Tuning an antibody against an anti-sigma factor antagonist

A protein surface that mixes greasy side chains with charged ones poses an awkward chemical problem. Covering the hydrophobic parts is favorable, but it also strips water from nearby polar groups, which then need new partners. The target here, an anti-sigma factor antagonist, presents such a surface across its helices and loops.

The target sequence: MSMKVQTRLVDGVTILDLSGRITLGEGSVTIRDAVRDVLAKGSKKILLNLAEITYIDSSGIGELVSAFTTVKNAGGELKLLNLTKKVHDLLQITKLYTVFDVKDDEASAISSFSK

The starting binder, an antibody Fv with heavy and light variable domains: VH: EVKLHQSGAELVNPGASVKISCKAPGYSIENGPLEWVKQRPGHGLEWIGEIVPVIDKRNYNEKFKDKATFTADTSSNTAYMQLSSLTSDDSAVYYCAKLLFEYWGQGTTVTVSS VL: DIELTQSPSSMYASLGERVTITCKASQDVNDFLNWFQQKPGKSPKTLIYHADELMDGVPSRFSGSGSGQDYSLIISSLEFEDMGIYYCLQVYSDPRTFGGGTKLELK

Here is the predicted structure of the unmutated complex.
């Protein structure tokens, strides 16, 4: 399935609601472009909502790492919200889970960003 | 499309070392694990281990921890595996793989002369 | 270590036949099981990842099924180009481990 992104702004936090599959090609490019777009618009607090992501491959994981570092280098914060079991397990087996700040509740995730 | 390119075949003396390269043009090796595999006729495939460059971590199969050493050069987007103290048991085809083994390199044949 | 047992170790099949190759894991691998094909003198080519996900460019006659400890690779209608050795691979736990392979030959 193709990857879709919807953008919300809540209390100064830009939330990207992702759905579908983050795999090599279109899915990975979509995330890359979405993160760069919100940074270009001045957003420094980015929350990726992964509740509707059913699968991610190593390329997709690599794009999440790239997004994290891009946001951090721009002086911002990027956090992950609502990992499915499959995505959680993939981050664990690739040994990349500890790179990310992972949240399981949107309200607490929003309040966790710096003032 | 991910394409992994490995260095060419090696013919080496017993006791020597060899260094195999694995390059992934168009995809950063820093952002995910890169895997190494040994294949010998009649012995199947064996996982040697992996390098996870973004966290500077190497995970070795216990069988190979004294045989293989992984490095990565992110500026050249190239991963390396060095095999030391070579014996005839090290004669094999060695592969790198990426994306949880979704893509494989073409293989590097190492032949240890007797 | 998670041991993967493939069955059969070799088989003969006719063109157009449905082929099933099985892989049994010694413990739950949580669908983190790949299937790849290797032809003589060639590098591996992954067909299926995550138990049932088809790689881009792999013909739709290939499919994967299973869960937990029991997985299958299915070729719905065998073609001449499908000859080779098929391996399963678990990527759930370290060390990553491989099945012993299934050699598929034309009858």
């Amino acid at each position: 399935m193709s990857m879709k992104v919807q953008t919300r702004l809540v209390d100064g936090v830009t939330i990207l609601d992702l759905s579908g599959r983050i795999t090599l090609g279109e899915g990975s490019v979509t995330i890359r472009d979405a993160v760069r777009d919100v940074l270009a618009k001045g957003s420094k607090k980015i929350l990726l909502n992964l509740a509707e992501i059913t699968y991610i491959d190593s390329s997709g994981i690599g794009e999440l790492v790239s997004a994290f570092t891009t946001v951090k280098n721009a002086g911002g914060e990027l956090k992950l919200l609502n990992l499915t079991k499959k995505v959680h397990d993939l981050l664990q087996i690739t040994k990349l889970y500890t790179v990310f700040d992972v949240k399981d509740d949107e309200a607490s995730a929003i309040s966790s960003f710096s003032k | 499309e991910v394409k992994l390119h490995q260095s060419g075949a090696e013919l080496v003396n017993p006791g020597a070392s060899v260094k195999i390269s694995c390059k992934a043009p168009g995809y950063s090796i820093e952002n995910g694990p890169l895997e190494w595999v040994k294949q010998r006729p009649g012995h199947g495939l064996e996982w040697i281990g992996e390098i996870v460059p973004v966290i500077d971590k190497r995970n070795y199969n216990e069988k190979f921890k004294d045989k293989a050493t992984f490095t990565a050069d992110t500026s050249s987007n190239t991963a390396y595996m060095q095999l030391s103290s070579l014996t005839s048991d090290d004669s094999a085809v060695y592969y790198c793989a990426k994306l949880l083994f979704e893509y494989w390199g073409q293989g590097t044949t190492v032949t240890v002369s007797s | 270590d998670i041991e993967l047992t493939q069955s059969p170790s070799s088989m003969y099949a006719s063109l157009g036949e449905r082929v099933t190759i099985t892989c049994k894991a010694s413990q739950d691998v949580n669908d983190f099981l790949n299937w790849f094909q290797q032809k003589p003198g060639k590098s591996p080519k992954t067909l299926i990842y995550h138990a049932d996900e088809l790689m881009d460019g792999v013909p739709s006659r290939f499919s994967g099924s299973g869960s937990g400890q029991d997985y299958s690779l299915i070729i719905s209608s065998l073609e001449f180009e499908d000859m080779g050795i098929y391996y399963c691979l678990q990527v759930y736990s370290d060390p990553r481990t491989f099945g012993g392979g299934t050699k598929l030959e034309l009858k």

On the target, V65, L90, I93, L96 and V99 supply hydrophobic surface, while R21, D57, D89 and K95 carry charge. Numbering runs sequentially along each chain and follows no antibody convention. All structures and outcomes here are computed predictions, untested by experiment. Each trial mutates the reference, meaning the best design so far, and is compared with it.

1. What does heavy G32P do in CDR-H1? Result: predicted affinity is about the same. Glycine only grazes target L96, and so does proline. Heavy L100 picks up contact with target S58, but neither that nor the stiffer residue brings a net benefit, so the starting design remains the reference.

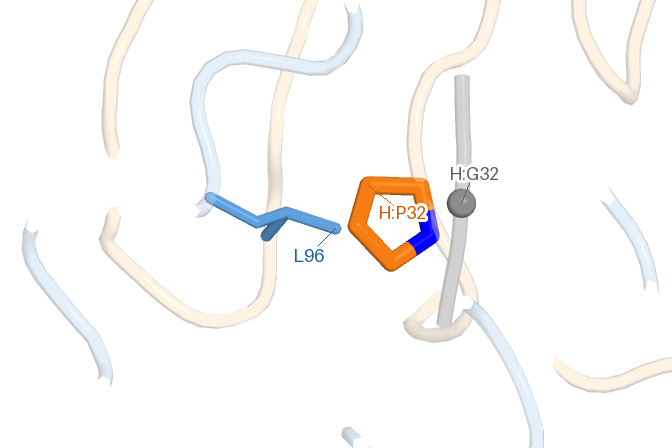
Heavy G32P beside target L96, with the old side chain in gray, the new one in orange and the target in blue. Only one of the repeated predictions is pictured each time, with dashes for its possible hydrogen bonds; some don't hold up in repeat predictions, and the text doesn't count them.

2. What about heavy P33Q in CDR-H1 together with light Y92H in CDR-L3? Result: the pair ties with the reference in silico and is set aside. Proline rests against target T94 and L96, which glutamine hardly reaches, while light 92 stays at the fringe of target I93. A new hydrogen bond from heavy K98 to target S59 may offset the lost packing.

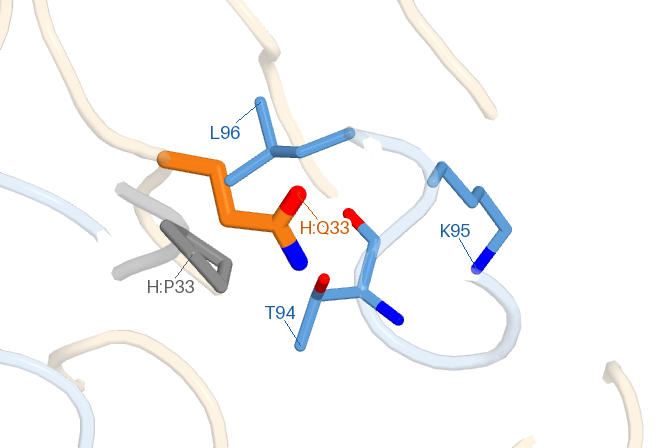
Heavy P33Q with target T94, K95 and L96.

3. How does light R96T in CDR-L3 fare? Result: predicted binding is essentially unchanged, and arginine stays. Arginine hydrogen bonds to the backbone of target I93 but holds its positive charge near target K95. Threonine makes no lasting contact with the target, so an attraction and a repulsion may simply disappear together.

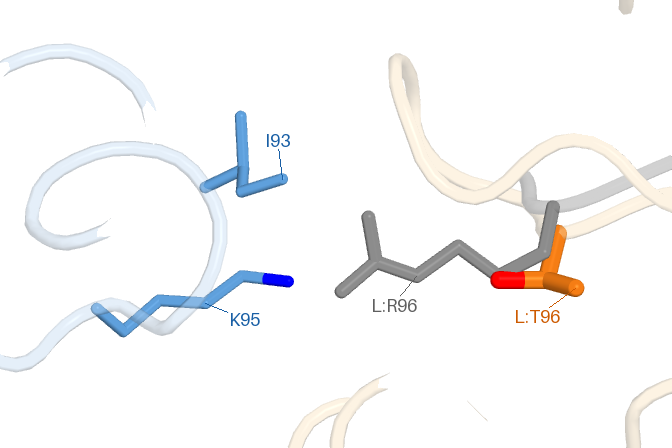
Light R96T with target I93 and K95.

4. What happens with heavy V54I in CDR-H2 and light N30D in CDR-L1? Result: the design is predicted to bind more tightly and becomes the reference. Valine lies against target V65, whereas the longer isoleucine meets V99. Light 30 exchanges a hydrogen bond to target D89 for a seemingly unfavorable pairing of negative charges, and light Y49 gains contact with target D57. A better hydrophobic fit is plausible, but neither mutation can be credited alone.

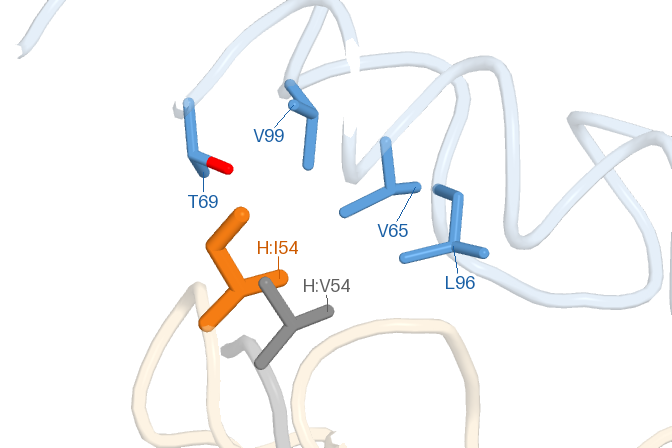
Heavy V54I among target V65, T69, L96 and V99.

5. Does light Y92W make a difference? Result: it is level with the reference by the score and is not kept. Tyrosine only brushes target I93, while the broader tryptophan covers both D89 and I93. Heavy I54 also gains target V65, but packing is lost between heavy E102 and target S58 and between light Y49 and target D57, perhaps cancelling the gains.

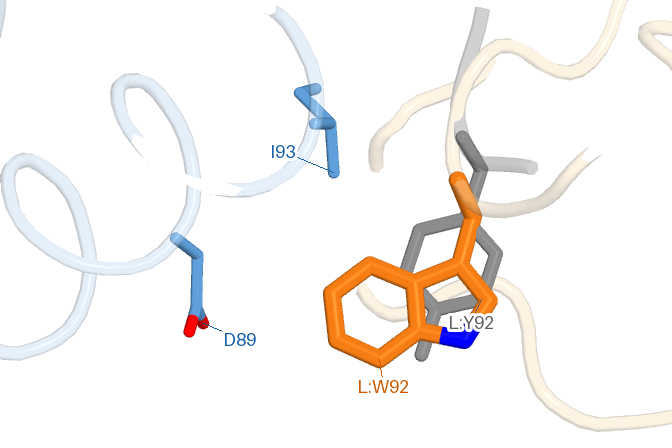
Light Y92W with target D89 and I93.

6. What follows from heavy L100S and heavy E102Y, both in CDR-H3? Result: the pair underperforms in silico. Leucine nestles against target S58, I93 and T94, whereas serine scarcely reaches S58 and T94, and heavy L99 loses T94 as well. Tyrosine removes a negative charge near target D57 and still hydrogen bonds to S58, though no longer to its backbone. Lost hydrophobic packing is a likely cost, but the two effects are not separated.

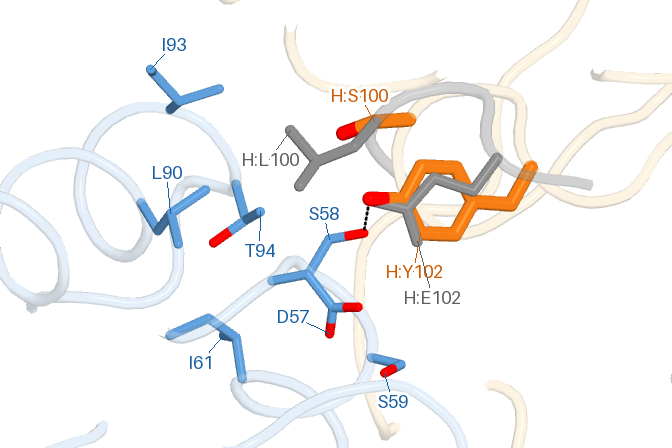
Heavy E102Y and L100S with target D57, S58, I93, T94 and their neighbors.

7. How do light E53L in CDR-L2 and light D94Y in CDR-L3 affect the design? Result: predicted affinity is far lower. The original acids form salt bridges, light E53 with target R21 and light D94 with target K95. Leucine instead leans on target Y55 and tyrosine on K95, and the bridge from heavy E50 to K95 also disappears. New packing, here and in the heavy chain, apparently cannot replace the charge pairing, though either mutation could dominate the loss.

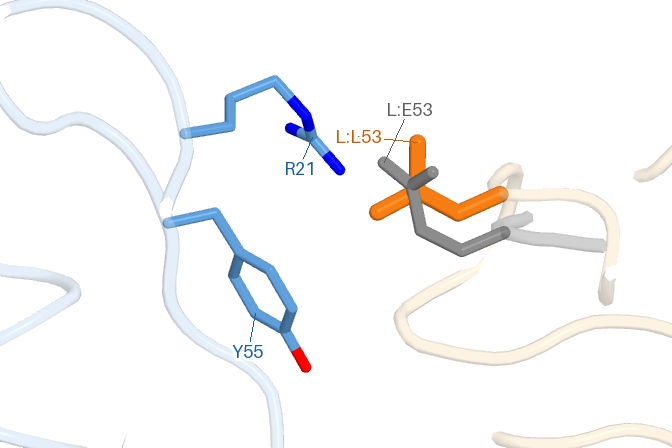
Light E53L with target R21 and Y55.

8. What does light Y92Q do? Result: expected affinity hardly moves, and tyrosine stays. Glutamine skims target I93 just as tyrosine does, while heavy E102 loses its hydrogen bond to the backbone of target S58. With aromatic and polar residues faring alike, light 92 appears to contribute little.

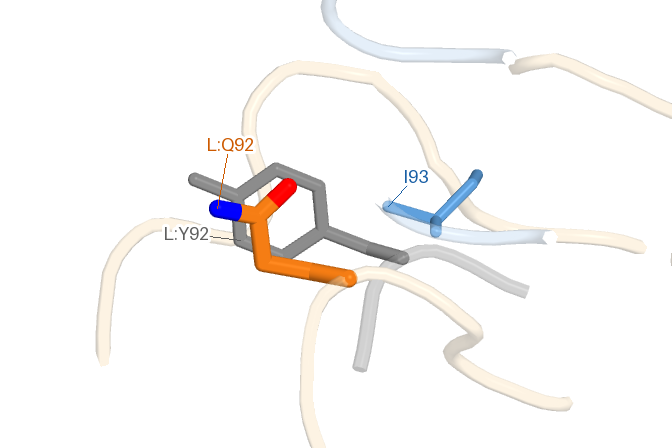
Light Y92Q beside target I93.

9. What comes of heavy I55Y in CDR-H2 with heavy Y103D in CDR-H3? Result: the design is predicted to bind much more weakly. The contacts do not explain this well. Isoleucine has only glancing contacts, whereas the new tyrosine fits against target L96 and V99 and hydrogen bonds to T98 and the V99 backbone. Heavy 103 loses just a faint touch on target L24. The cost might lie in accommodating the ring or in placing another acid beside heavy E102.

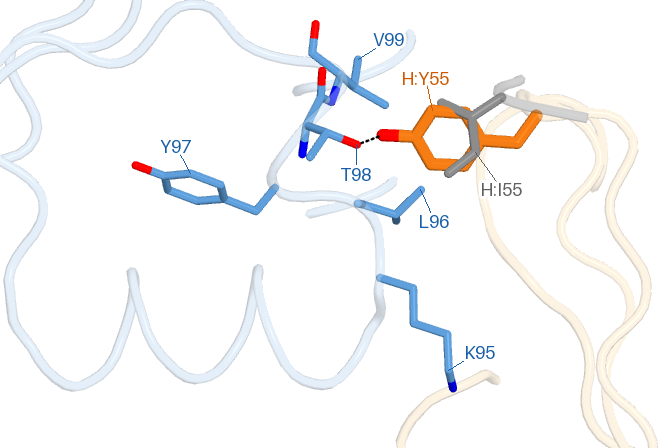
Heavy I55Y with target K95, L96, Y97, T98 and V99.

10. How does heavy L100F fare? Result: it is far inferior by the score. Phenylalanine keeps leucine's contacts with target I93 and T94 and adds I61 and L90, but leaves S58. Heavy E102 also stops packing against S58, as does light Y49 against target D57. The ring may be too bulky to fit without disturbing its neighbors, even though it touches more of the target.

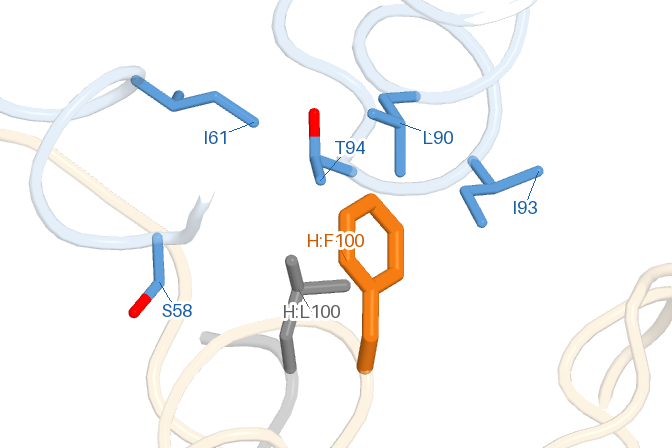
Heavy L100F among target S58, I61, L90, I93 and T94.

11. What is the effect of light F32Y in CDR-L1? Result: it is expected to enhance affinity and joins the reference. The ring stays on target L90 and I93 but no longer lies against D89. Elsewhere, hydrogen bonds form from the heavy L99 backbone to target S58 and from light Y49 to target D57, while heavy L99 loses target T94 and heavy E102 loosens its hold on S58. The added hydroxyl has no evident target partner, so the benefit may come from a small shift in how the antibody sits.

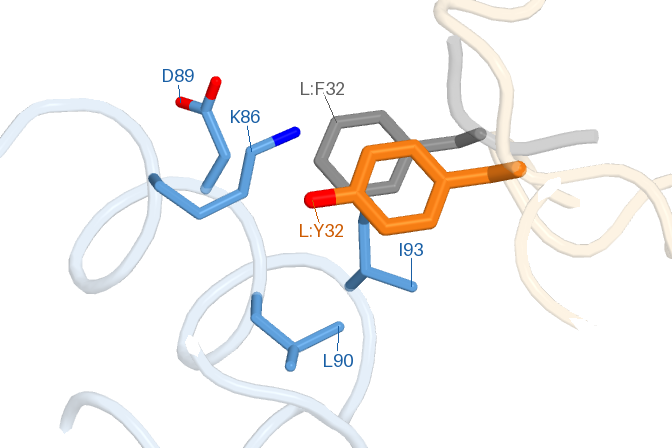
Light F32Y with target K86, D89, L90 and I93.

12. What does the charge reversal light R96E do? Result: it is expected to reduce affinity sharply. Glutamate turns the repulsion with target K95 into a salt bridge and gives up the hydrogen bond to the I93 backbone. Threonine loses that bond harmlessly in trial 3, so the cause probably lies elsewhere. Heavy E50 and light D94 already attend K95, and another acid may crowd them with negative charge. Consistent with a wider disturbance, heavy V52 loses K95, and heavy L99 and L100 lose contacts with target S58.

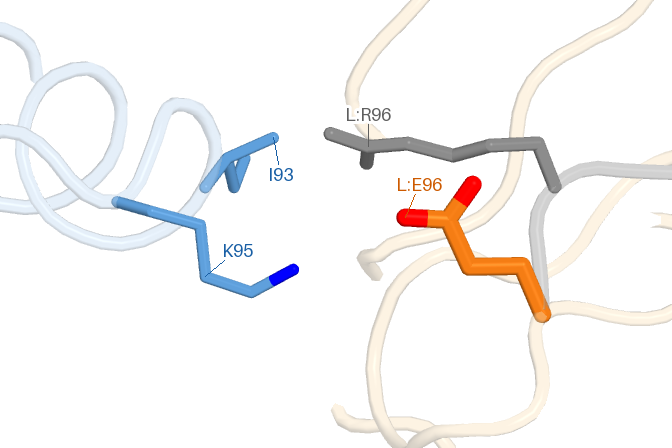
Light R96E with target I93 and K95.

13. What does the charge reversal heavy E102R do? Result: predicted affinity is higher, and the mutation is carried forward. Glutamate hydrogen bonds to target S58, and arginine does the same while adding a salt bridge to target D57. With no other contact changes apparent, complementing that aspartate is the likely reason.

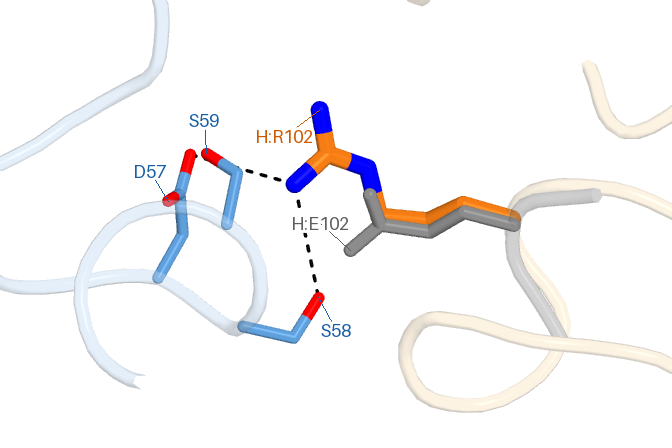
Heavy E102R with target D57, S58 and S59.

14. How about heavy N59H in CDR-H2 with heavy L100Y? Result: the pair underperforms by a wide margin in silico. Histidine settles against target K95, which asparagine only grazes. Tyrosine keeps target S58 and T94 and hydrogen bonds to the T94 backbone, but loses I93. Other contacts appear, yet heavy P33, V52 and L99 all lose packing. The resemblance to trial 10 suggests that an aromatic ring fits poorly at heavy 100, although histidine may share the blame.

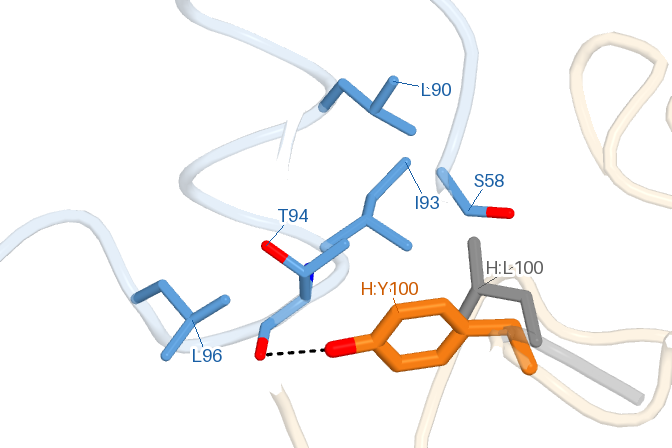
Heavy L100Y among target S58, L90, I93, T94 and L96.

15. What if heavy I54V and heavy R102E restore the starting residues at those positions? Result: the design is predicted to bind far more weakly. Valine returns from target V99 to V65, and glutamate keeps a hydrogen bond to target S58 but forfeits the D57 salt bridge. The hydrogen bonds gained in trial 11 also vanish. This agrees with trial 13 on arginine, while leaving isoleucine's own share uncertain.

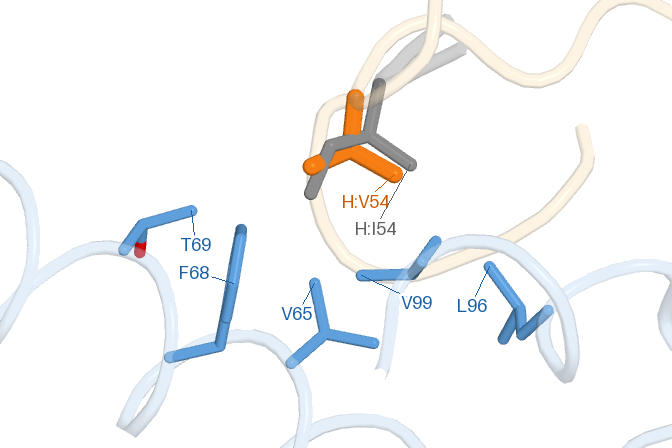
Heavy I54V among target V65, F68, T69, L96 and V99.

16. Does light H50V in CDR-L2 change the picture? Result: it is comparable by the score, and histidine stays. Histidine lies against target Y55, which the smaller valine hardly reaches. That particular contact seems to be worth little.

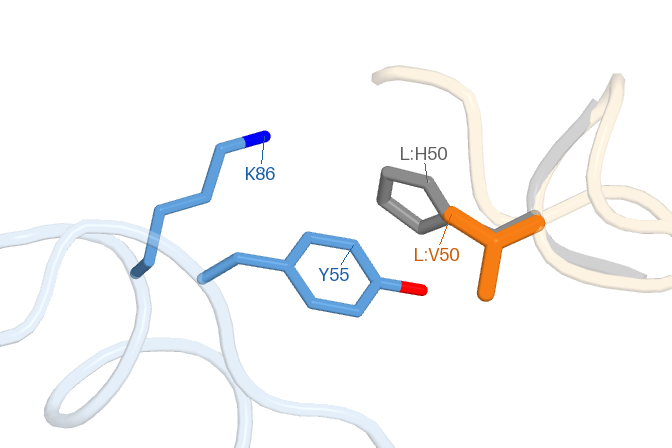
Light H50V with target Y55 and K86.

17. What happens with heavy I55L? Result: predicted affinity holds steady, and the reference is unchanged. Isoleucine sits at the edge of target K95, T98 and V99, while leucine makes firmer contact with V99. Moving the branch point of this side chain appears tolerated but brings no clear advantage.

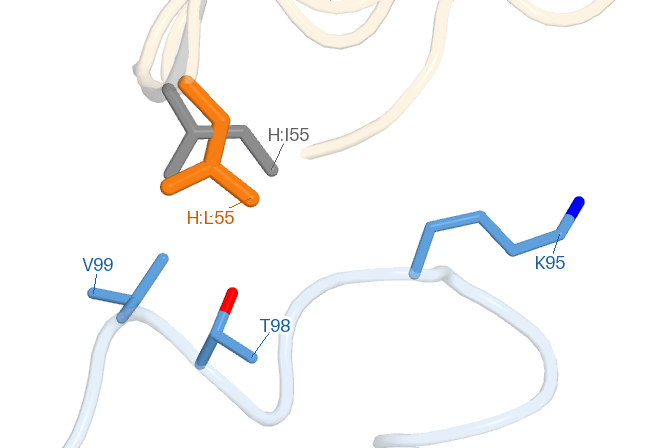
Heavy I55L with target K95, T98 and V99.

18. How do heavy N31E in CDR-H1 and light D94E fare together? Result: they match the reference in silico and are not adopted. Asparagine lightly touches target G62, V65, S66 and L96, whereas glutamate rests on G62 and forms a salt bridge with target R32. Light 94 keeps its bridge to target K95. The new charge pair may only repay the cost of displacing water.

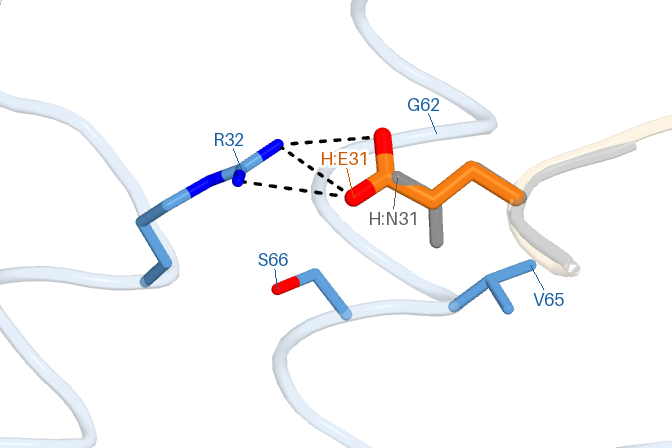
Heavy N31E with target R32, G62, V65 and S66.

The best design overall is the reference established in trial 13, carrying heavy V54I and E102R with light N30D and F32Y. It is predicted to bind far more tightly than the starting antibody, and its interface is modelled with confidence. In that model light D30 forms a salt bridge with target K85, which may compensate for its closeness to D89.

The final sequence: VH: EVKLHQSGAELVNPGASVKISCKAPGYSIENGPLEWVKQRPGHGLEWIGEIVPIIDKRNYNEKFKDKATFTADTSSNTAYMQLSSLTSDDSAVYYCAKLLFRYWGQGTTVTVSS VL: DIELTQSPSSMYASLGERVTITCKASQDVDDYLNWFQQKPGKSPKTLIYHADELMDGVPSRFSGSGSGQDYSLIISSLEFEDMGIYYCLQVYSDPRTFGGGTKLELK

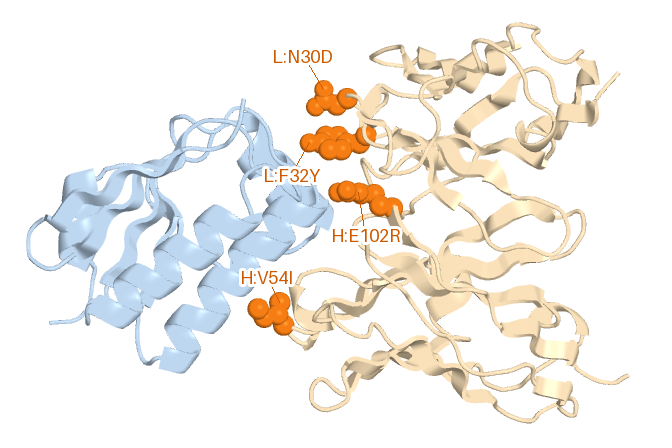
The whole final complex, with the target in pale blue, the binder in pale orange and the side chains that differ from the start as orange spheres.

What does this target want from a binder? The predictions favor a closely fitted hydrophobic center, with leucine at heavy 100 against target S58, I93 and T94, heavy L99 beside S58 and S59, and tyrosine at light 32 over target L90 and I93. Isoleucine at heavy 54, against target V99, is favored in combination with aspartate at light 30.

Around that center, they favor complementary charges. Arginine at heavy 102, facing target D57, has the most direct support. An acid at light 53 for target R21, and acids at heavy 50 and light 94 for target K95, look worth preserving, although that evidence comes from paired mutations. Light 50 and light 92 tolerate the replacements tried.

The predictions argue against an aromatic ring at heavy 100 and, less certainly, a small polar residue there. They also disfavor trading the light chain's salt bridges to R21 and K95 for packing, adding another acid near K95 at light 96, and combining tyrosine at heavy 55 with aspartate at heavy 103. Several of those designs gain attractive contacts and still lose predicted affinity, so each new contact needs to be weighed against what it displaces.